The target is a DUF3876 domain-containing protein from Parabacteroides, possibly a single domain of it: MNKIIITSILLSYCFLFLYDCKKQTDTSSIDYICGNWISIQGRPRISILSTESGYIAIVHHITVNREKYPIIYPILQTQYGTYIQAEGRIFISYSKKDSTLFLSPGGTYIREEYK

The starting binder is an antibody Fv: VH: QVQLTESGPGLVAPSQSLSITCTVSGFSRTSYNDHWVRQPPGKGLEWLVVIVYNGRAFYNSALKSRLSISKDNSKSQVFLKMNSLQTDDTAMYYCAREAAMDYWGQGTTLTVSS VL: DIELTQSPATLSVTPGDSVSLSCRASQSISDYLHWYQQKSHESPRLLIKYASTLESGIPSRFSGSGSGTDFTLSINSVETEDFGMYFCQQVFGNTFTFGGGTKLEIK

Co-folded model of the target and the binder:
Amino acid sequence: MNKIIITSILLSYCFLFLYDCKKQTDTSSIDYICGNWISIQGRPRISILSTESGYIAIVHHITVNREKYPIIYPILQTQYGTYIQAEGRIFISYSKKDSTLFLSPGGTYIREEYK
Amino acid sequence: QVQLTESGPGLVAPSQSLSITCTVSGFSRTSYNDHWVRQPPGKGLEWLVVIVYNGRAFYNSALKSRLSISKDNSKSQVFLKMNSLQTDDTAMYYCAREAAMDYWGQGTTLTVSS
Amino acid sequence: DIELTQSPATLSVTPGDSVSLSCRASQSISDYLHWYQQKSHESPRLLIKYASTLESGIPSRFSGSGSGTDFTLSINSVETEDFGMYFCQQVFGNTFTFGGGTKLEIK
């Protein structure tokens, strides 16, 4: 009984939040963070892309032998924030004023192409 | 082999400008960031600035109005300029590679004195 | 900018002692903290990256721990070559401030 009621309530909240997110988080809502980003901390470059399934982040790892080792992670948009779903959650915020992307954890990123 | 070497004027009068150069070798100029750090005599380390390999810079907020950084990749050089020098700008000035500063120069001493 | 407070300012020990040096950040910096050693008349040397990762070539008697605001550098069985200054550095934001340092000296 409680299990079914809890499941129904969670599904209802998820549906309501998905509906609200759909209205407030149109597919273009974070298009402005798409592109190639470089770390000022010296961490690997990242690329943020829009796909049919949503947004992804590509982390461009390079081994000590200079071999490229990219890893792809989904980006999730929720009422609690936007994050890269890696081993843990890496929250993303963007500063229009500074044209910087801030990852928590991860630090500050700037666009690779400097205008 | 990674090497960084600072060079500067040694002695400068108050209110004048500092210009110091870091000459680097042994690593890609288009994949690594460059930093400047100073150390007053008998005191700790003070981070000054980073220039990212694409040319964008981020500065120590207390010194931002007096600092500028630039680089010339064809000469493998990084340039630090500091205006309005005061006697408390007397320090050893280091350049270093990356935020995890795995390689440092030997440092160059700046004395600001009348 | 994020401030780092190192304590104690000076630590006097006998070779063979095990010691811990503290670094505290003014806000959470996750594990975005590095540790450096500086001997007299030398450039700083990187010891520990990202709170706990030992840099290649650094003796295993050095270790780092902590996350958030409270960080520790530990030296198990101090050797005579370990005396000098120790600095922490935060690399969390877009500035990379250092702590004030801890002097490790012979008792």

The site combines target strand residues, including Ile38, Ser39 and Ile110, with loops carrying Ile40 to Arg43 and Gly106. Numbering is sequential along each chain, not by an antibody scheme. All structures and binding effects here are computed, and none is measured. Each variant is compared with the parent, the best design so far.

## Variant 1

Q: What follows from changing light-chain Gly93 to Leu, in CDR-L3?

A: The variant ranks worse. The glycine backbone hydrogen-bonds to target Gln41, whereas the leucine variant has no reliable pose. A side chain may crowd this spot or distort the loop.

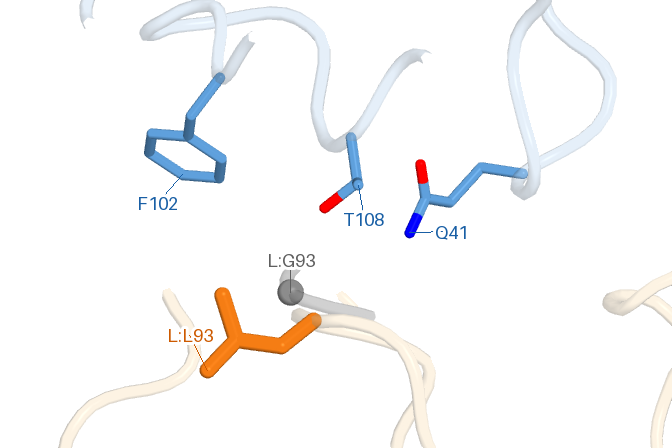
Light-chain Gly93 to Leu near target Gln41, Phe102 and Thr108, with the old side chain gray, the new one orange and target residues blue. Throughout, dashed lines are the polar contacts of just the one model drawn; a bond that most other predictions lack is treated as absent in the text.

## Variant 2

Q: How does heavy-chain Val52 to Met (CDR-H2) fare alongside light-chain Tyr32 to Glu (CDR-L1)?

A: The pair is predicted to be very harmful. Val52 rests against target Ile38, Ile40 and Ile110. Tyr32 lies on target Arg43, Pro105 and Gly106, hydrogen-bonding to the Gly106 backbone. The variant cannot be placed confidently, and either substitution could be responsible.

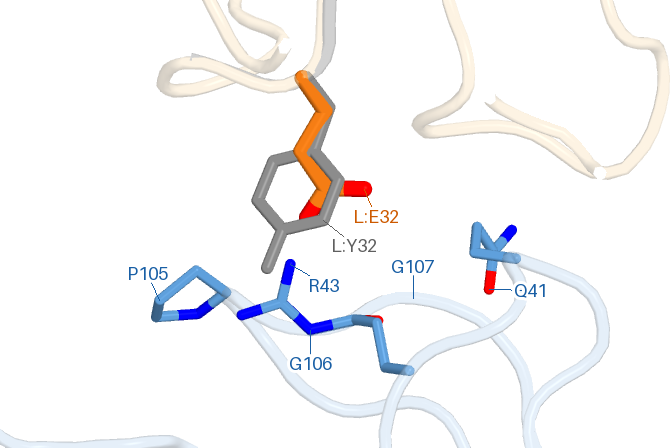
Light-chain Tyr32 to Glu, overlaid on the parent's pose, near target Arg43, Pro105 and Gly106.

## Variant 3

Q: What does heavy-chain Glu98 to Ile do in CDR-H3?

A: It is predicted to weaken binding, and the pose becomes uncertain. Glu98 only grazes target Gln41 and Gly42, so its contacts do not explain the loss.

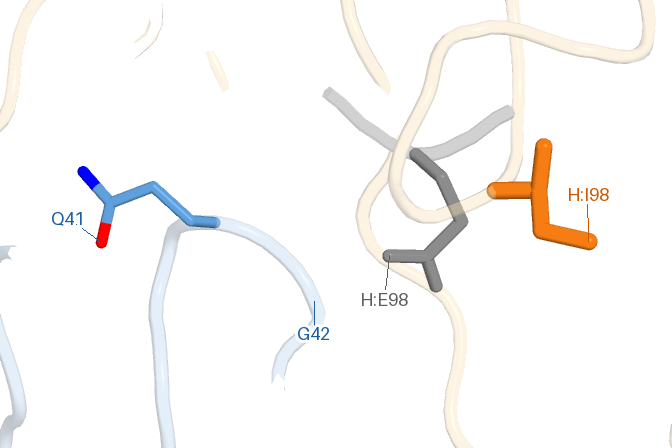
Heavy-chain Glu98 to Ile, overlaid on the parent's pose, near target Gln41 and Gly42.

## Variant 4

Q: What about heavy-chain Phe58 to Met (CDR-H2), with light-chain Phe92 to Met and Gly93 to Ile (CDR-L3)?

A: This variant ranks far worse, with no dependable pose. In the parent, Phe58 covers target Ile40, Thr100 and Ile110, and Phe92 meets target Phe102. Replacing Gly93 may again disturb its bond to target Gln41, but the three effects cannot be separated.

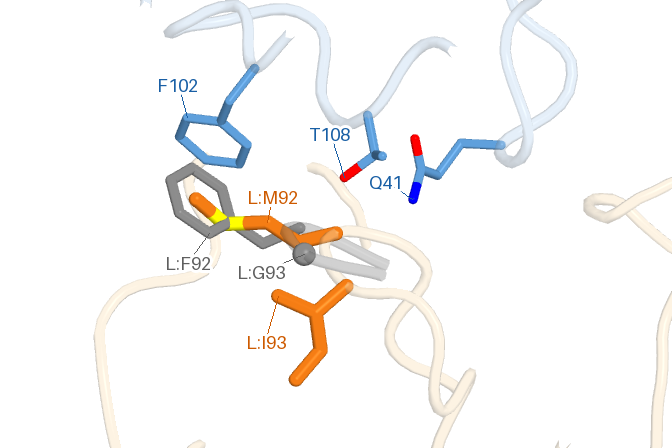
Light-chain Phe92 to Met and Gly93 to Ile near target Gln41, Phe102 and Thr108.

## Variant 5

Q: What is the effect of light-chain Phe96 to Leu, in CDR-L3?

A: Predicted binding is much worse. Phe96 presses against target Ile40 and Gln41, while the leucine variant finds no convincing pose. Leucine is also hydrophobic, so the ring's size and flat shape probably matter.

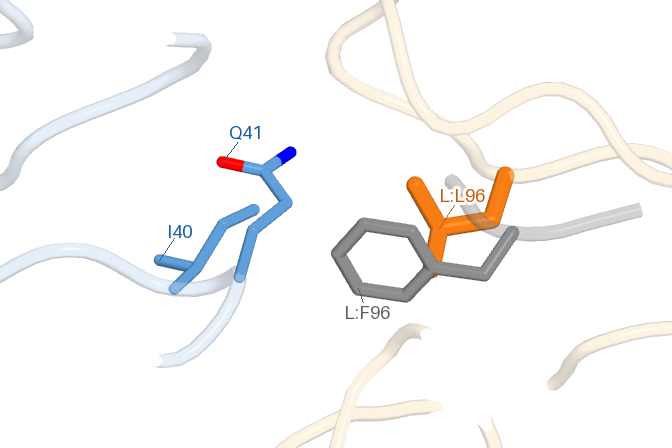
Light-chain Phe96 to Leu near target Ile40 and Gln41.

## Variant 6

Q: How do heavy-chain Arg56 to Asn (CDR-H2) and light-chain Asn94 to Gln and Phe96 to Glu (CDR-L3) fare together?

A: They are predicted to be strongly deleterious, leaving the pose unresolved. Arg56 hydrogen-bonds to the backbones of target Asp98 and Ser99 and lies along Ile110 and Tyr114, a reach asparagine probably lacks. Asn94 touches target Thr108. Removing Phe96 is costly by itself in variant 5, so the other substitutions cannot be judged.

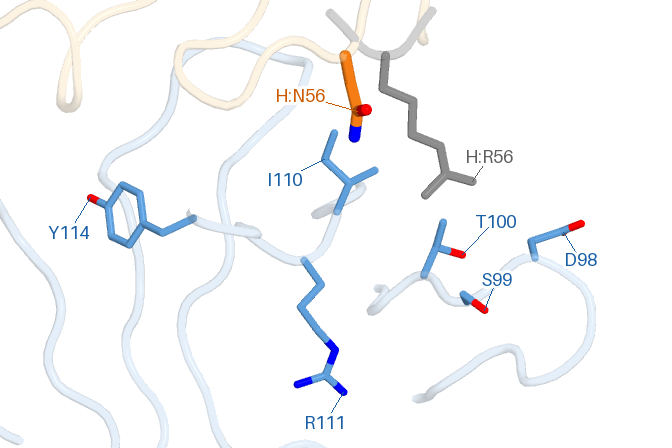
Heavy-chain Arg56 to Asn near target Asp98, Ser99, Ile110 and Tyr114.

## Variant 7

Q: What comes of heavy-chain Asn33 to Thr (CDR-H1) with light-chain Val91 to Ile (CDR-L3)?

A: The pair is predicted to be helpful, and this variant becomes the parent. Asn33 hydrogen-bonds to the backbones of target Ser39 and Ile40, whereas threonine packs against Ile40. Ile91 keeps valine's backbone bond to target Gln41 and adds packing there. The new nonpolar contacts may outweigh the losses, which include the bond from heavy-chain Arg56 to target Ser99. Neither substitution earns sole credit.

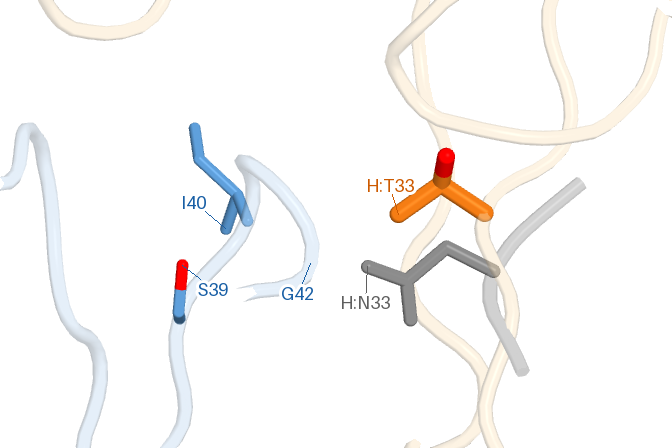
Heavy-chain Asn33 to Thr near target Ser39, Ile40 and Gly42.

## Variant 8

Q: What about heavy-chain Arg29 to Tyr (CDR-H1) and Tyr53 to Phe (CDR-H2), plus light-chain Tyr32 to Asn?

A: The combination ranks worse. Position 29 loses its faint contact with target Arg66, while Phe53 extends its packing from target Ile38 to Ile110 and Glu112. Asn32 hydrogen-bonds to target Arg43 but gives up tyrosine's packing and backbone bonds at Gly106 and Gly107. That loss is a plausible cause, though heavy-chain Thr33 and Asn54 also lose contacts.

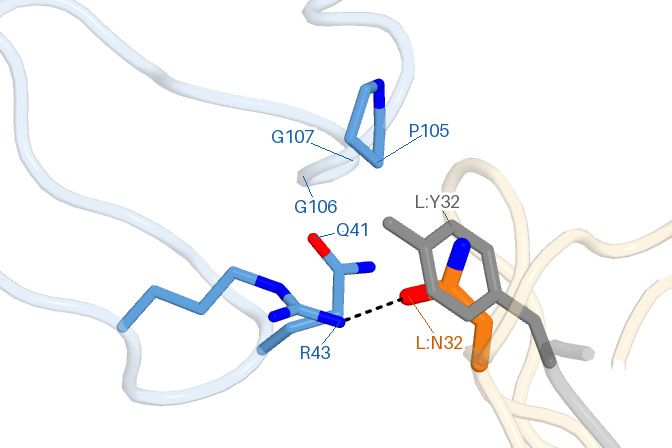
Light-chain Tyr32 to Asn near target Arg43, Gly106 and Gly107.

## Variant 9

Q: How do heavy-chain Ser31 to Asp and Thr33 to Tyr (CDR-H1) fare with light-chain Asn94 to Thr?

A: They are predicted to strengthen binding greatly, and all three carry forward. Thr33 touches only target Ile40, but tyrosine spreads across Ser39, Ile40 and Gly42 and hydrogen-bonds to the Ser39 backbone. Thr94 turns glancing contacts into packing against target Ile40. Position 31 of the heavy chain has no lasting contact either way, while light-chain Asp31 gains a salt bridge to target Arg43. Broader coverage of this loop may explain the gain, although no substitution is isolated.

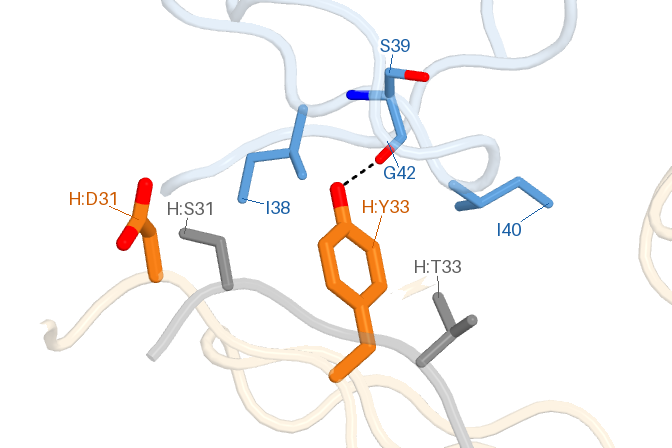
Heavy-chain Thr33 to Tyr and Ser31 to Asp near target Ser39, Ile40 and Gly42.

## Variant 10

Q: What does light-chain Tyr32 to Phe do?

A: It is predicted to be roughly neutral, so the parent stays. Hydrogen bonds to target Arg43 and the Gly106 backbone disappear, but the ring still meets Gln41 and Arg43 and now packs against Gly106 and Gly107. The ring seems more important than the hydroxyl.

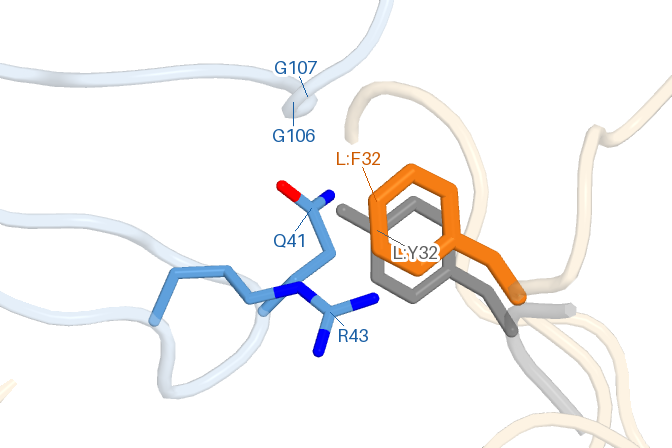
Light-chain Tyr32 to Phe near target Gln41, Arg43, Gly106 and Gly107.

## Variant 11

Q: And heavy-chain Tyr33 to His?

A: This variant is predicted to bind far worse. Histidine keeps the backbone bond to target Ser39 and the contact with Ile40, but no longer packs against Ser39 or Gly42. Light-chain Tyr32 also loses its bond to target Arg43. The larger ring's coverage appears to be what counts.

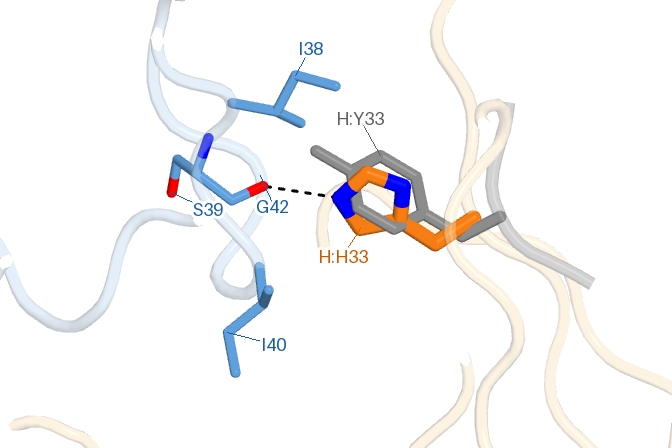
Heavy-chain Tyr33 to His near target Ser39, Ile40 and Gly42.

## Variant 12

Q: What follows from heavy-chain Val52 to Leu?

A: The substitution is predicted to be harmful. Leucine adds target Ile38 to valine's contact with Ile110, but light-chain Thr94 slips off target Ile40. Extra bulk may shift the fit, which is also consistent with methionine in variant 2.

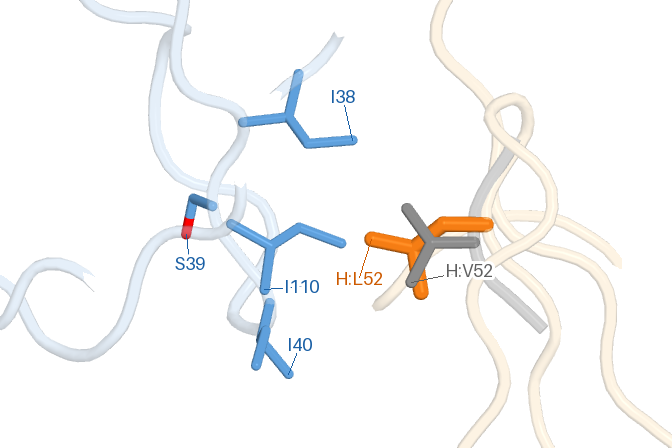
Heavy-chain Val52 to Leu near target Ile38, Ile40 and Ile110.

## Variant 13

Q: How does heavy-chain Tyr53 to Arg fare?

A: It ranks worse. Arginine retains the packing against target Ile38 and forms a salt bridge with Glu112, but also approaches target Arg45. Repulsion between those positive charges may outweigh the bridge.

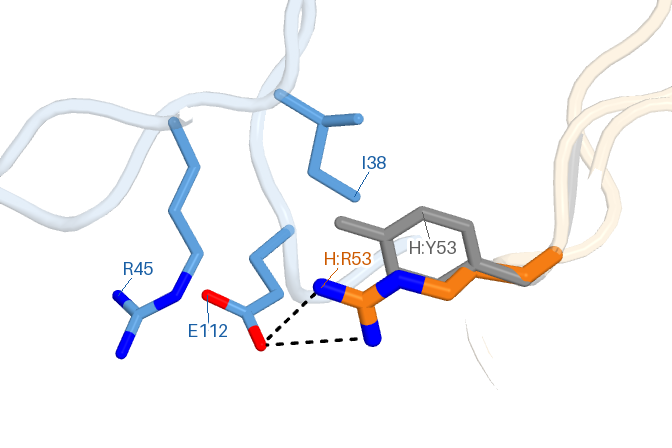
Heavy-chain Tyr53 to Arg near target Ile38, Arg45 and Glu112.

## Variant 14

Q: What is the effect of heavy-chain Asn54 to Met, in CDR-H2?

A: Binding is predicted to weaken. Asparagine fits against target Ile38, Glu112 and Tyr114 and hydrogen-bonds to the Arg111 backbone. Methionine cannot donate that side-chain bond and touches only target Glu113. New contacts from neighboring residues apparently fail to compensate.

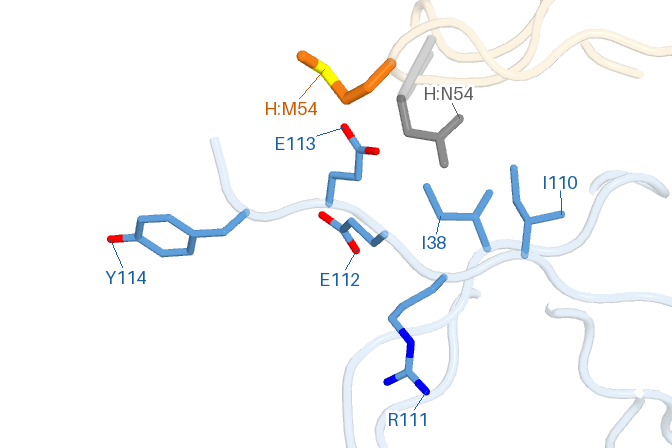
Heavy-chain Asn54 to Met near target Ile38, Arg111, Glu112, Glu113 and Tyr114.

## Variant 15

Q: What comes of light-chain Phe92 to Gly?

A: It is predicted to be beneficial and is kept. Both residues merely brush target Gln41, so direct contacts explain little. Heavy-chain Phe58 regains packing against target Ile40, but does so in several variants that bring no gain. Glycine may let CDR-L3 settle more easily.

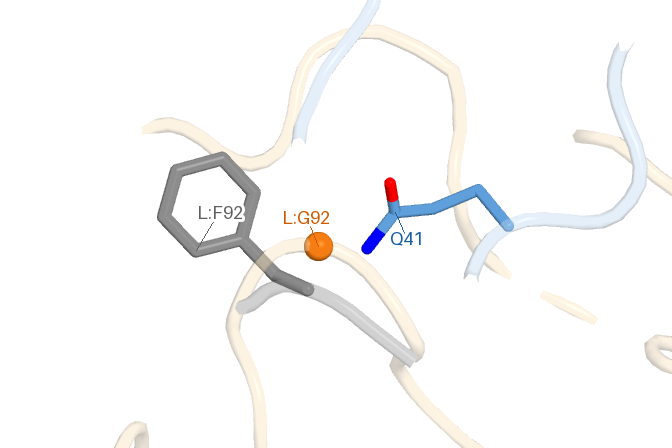
Light-chain Phe92 to Gly near target Gln41.

## The resulting design

Variant 15 is the best overall, ranking far better than the start, with a confidently predicted interface. It carries heavy-chain Asp31 and Tyr33 and light-chain Ile91, Gly92 and Thr94.

Final sequence: VH: QVQLTESGPGLVAPSQSLSITCTVSGFSRTDYYDHWVRQPPGKGLEWLVVIVYNGRAFYNSALKSRLSISKDNSKSQVFLKMNSLQTDDTAMYYCAREAAMDYWGQGTTLTVSS VL: DIELTQSPATLSVTPGDSVSLSCRASQSISDYLHWYQQKSHESPRLLIKYASTLESGIPSRFSGSGSGTDFTLSINSVETEDFGMYFCQQIGGTTFTFGGGTKLEIK

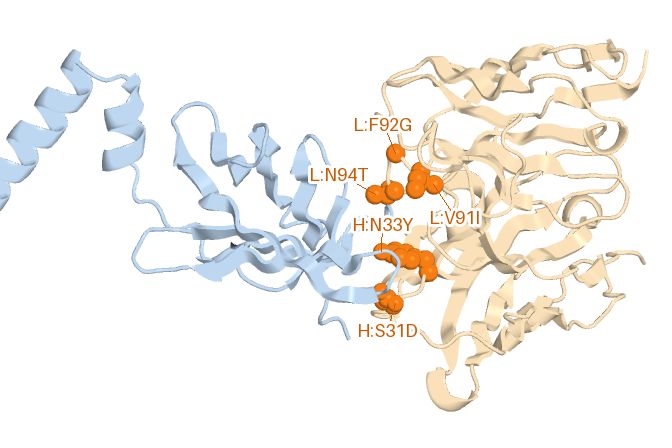
The final complex, with the target pale blue, the binder pale orange and side chains that differ from the start as orange spheres.

## What the target wants

The predictions favor enclosing target Ser39 to Arg43 with aromatic rings: tyrosine at heavy-chain 33, phenylalanine at light-chain 96, and either at light-chain 32. Light-chain Ile91 and Gly93 offer backbone bonds to target Gln41, with glycine preferred between them. Light-chain Thr94 packs against target Ile40, and light-chain Asp31 pairs with target Arg43.

Over target Ile38 and Ile110, the favored design has compact heavy-chain Val52 flanked by Tyr53 and Phe58, while heavy-chain Asn54 and Arg56 hydrogen-bond to the target backbone.

The predictions disfavor smaller side chains at heavy-chain 33 or light-chain 96, bulk at heavy-chain 52 or light-chain 93, positive charge at heavy-chain 53, and hydrophobic replacements for heavy-chain Asn54 or Glu98.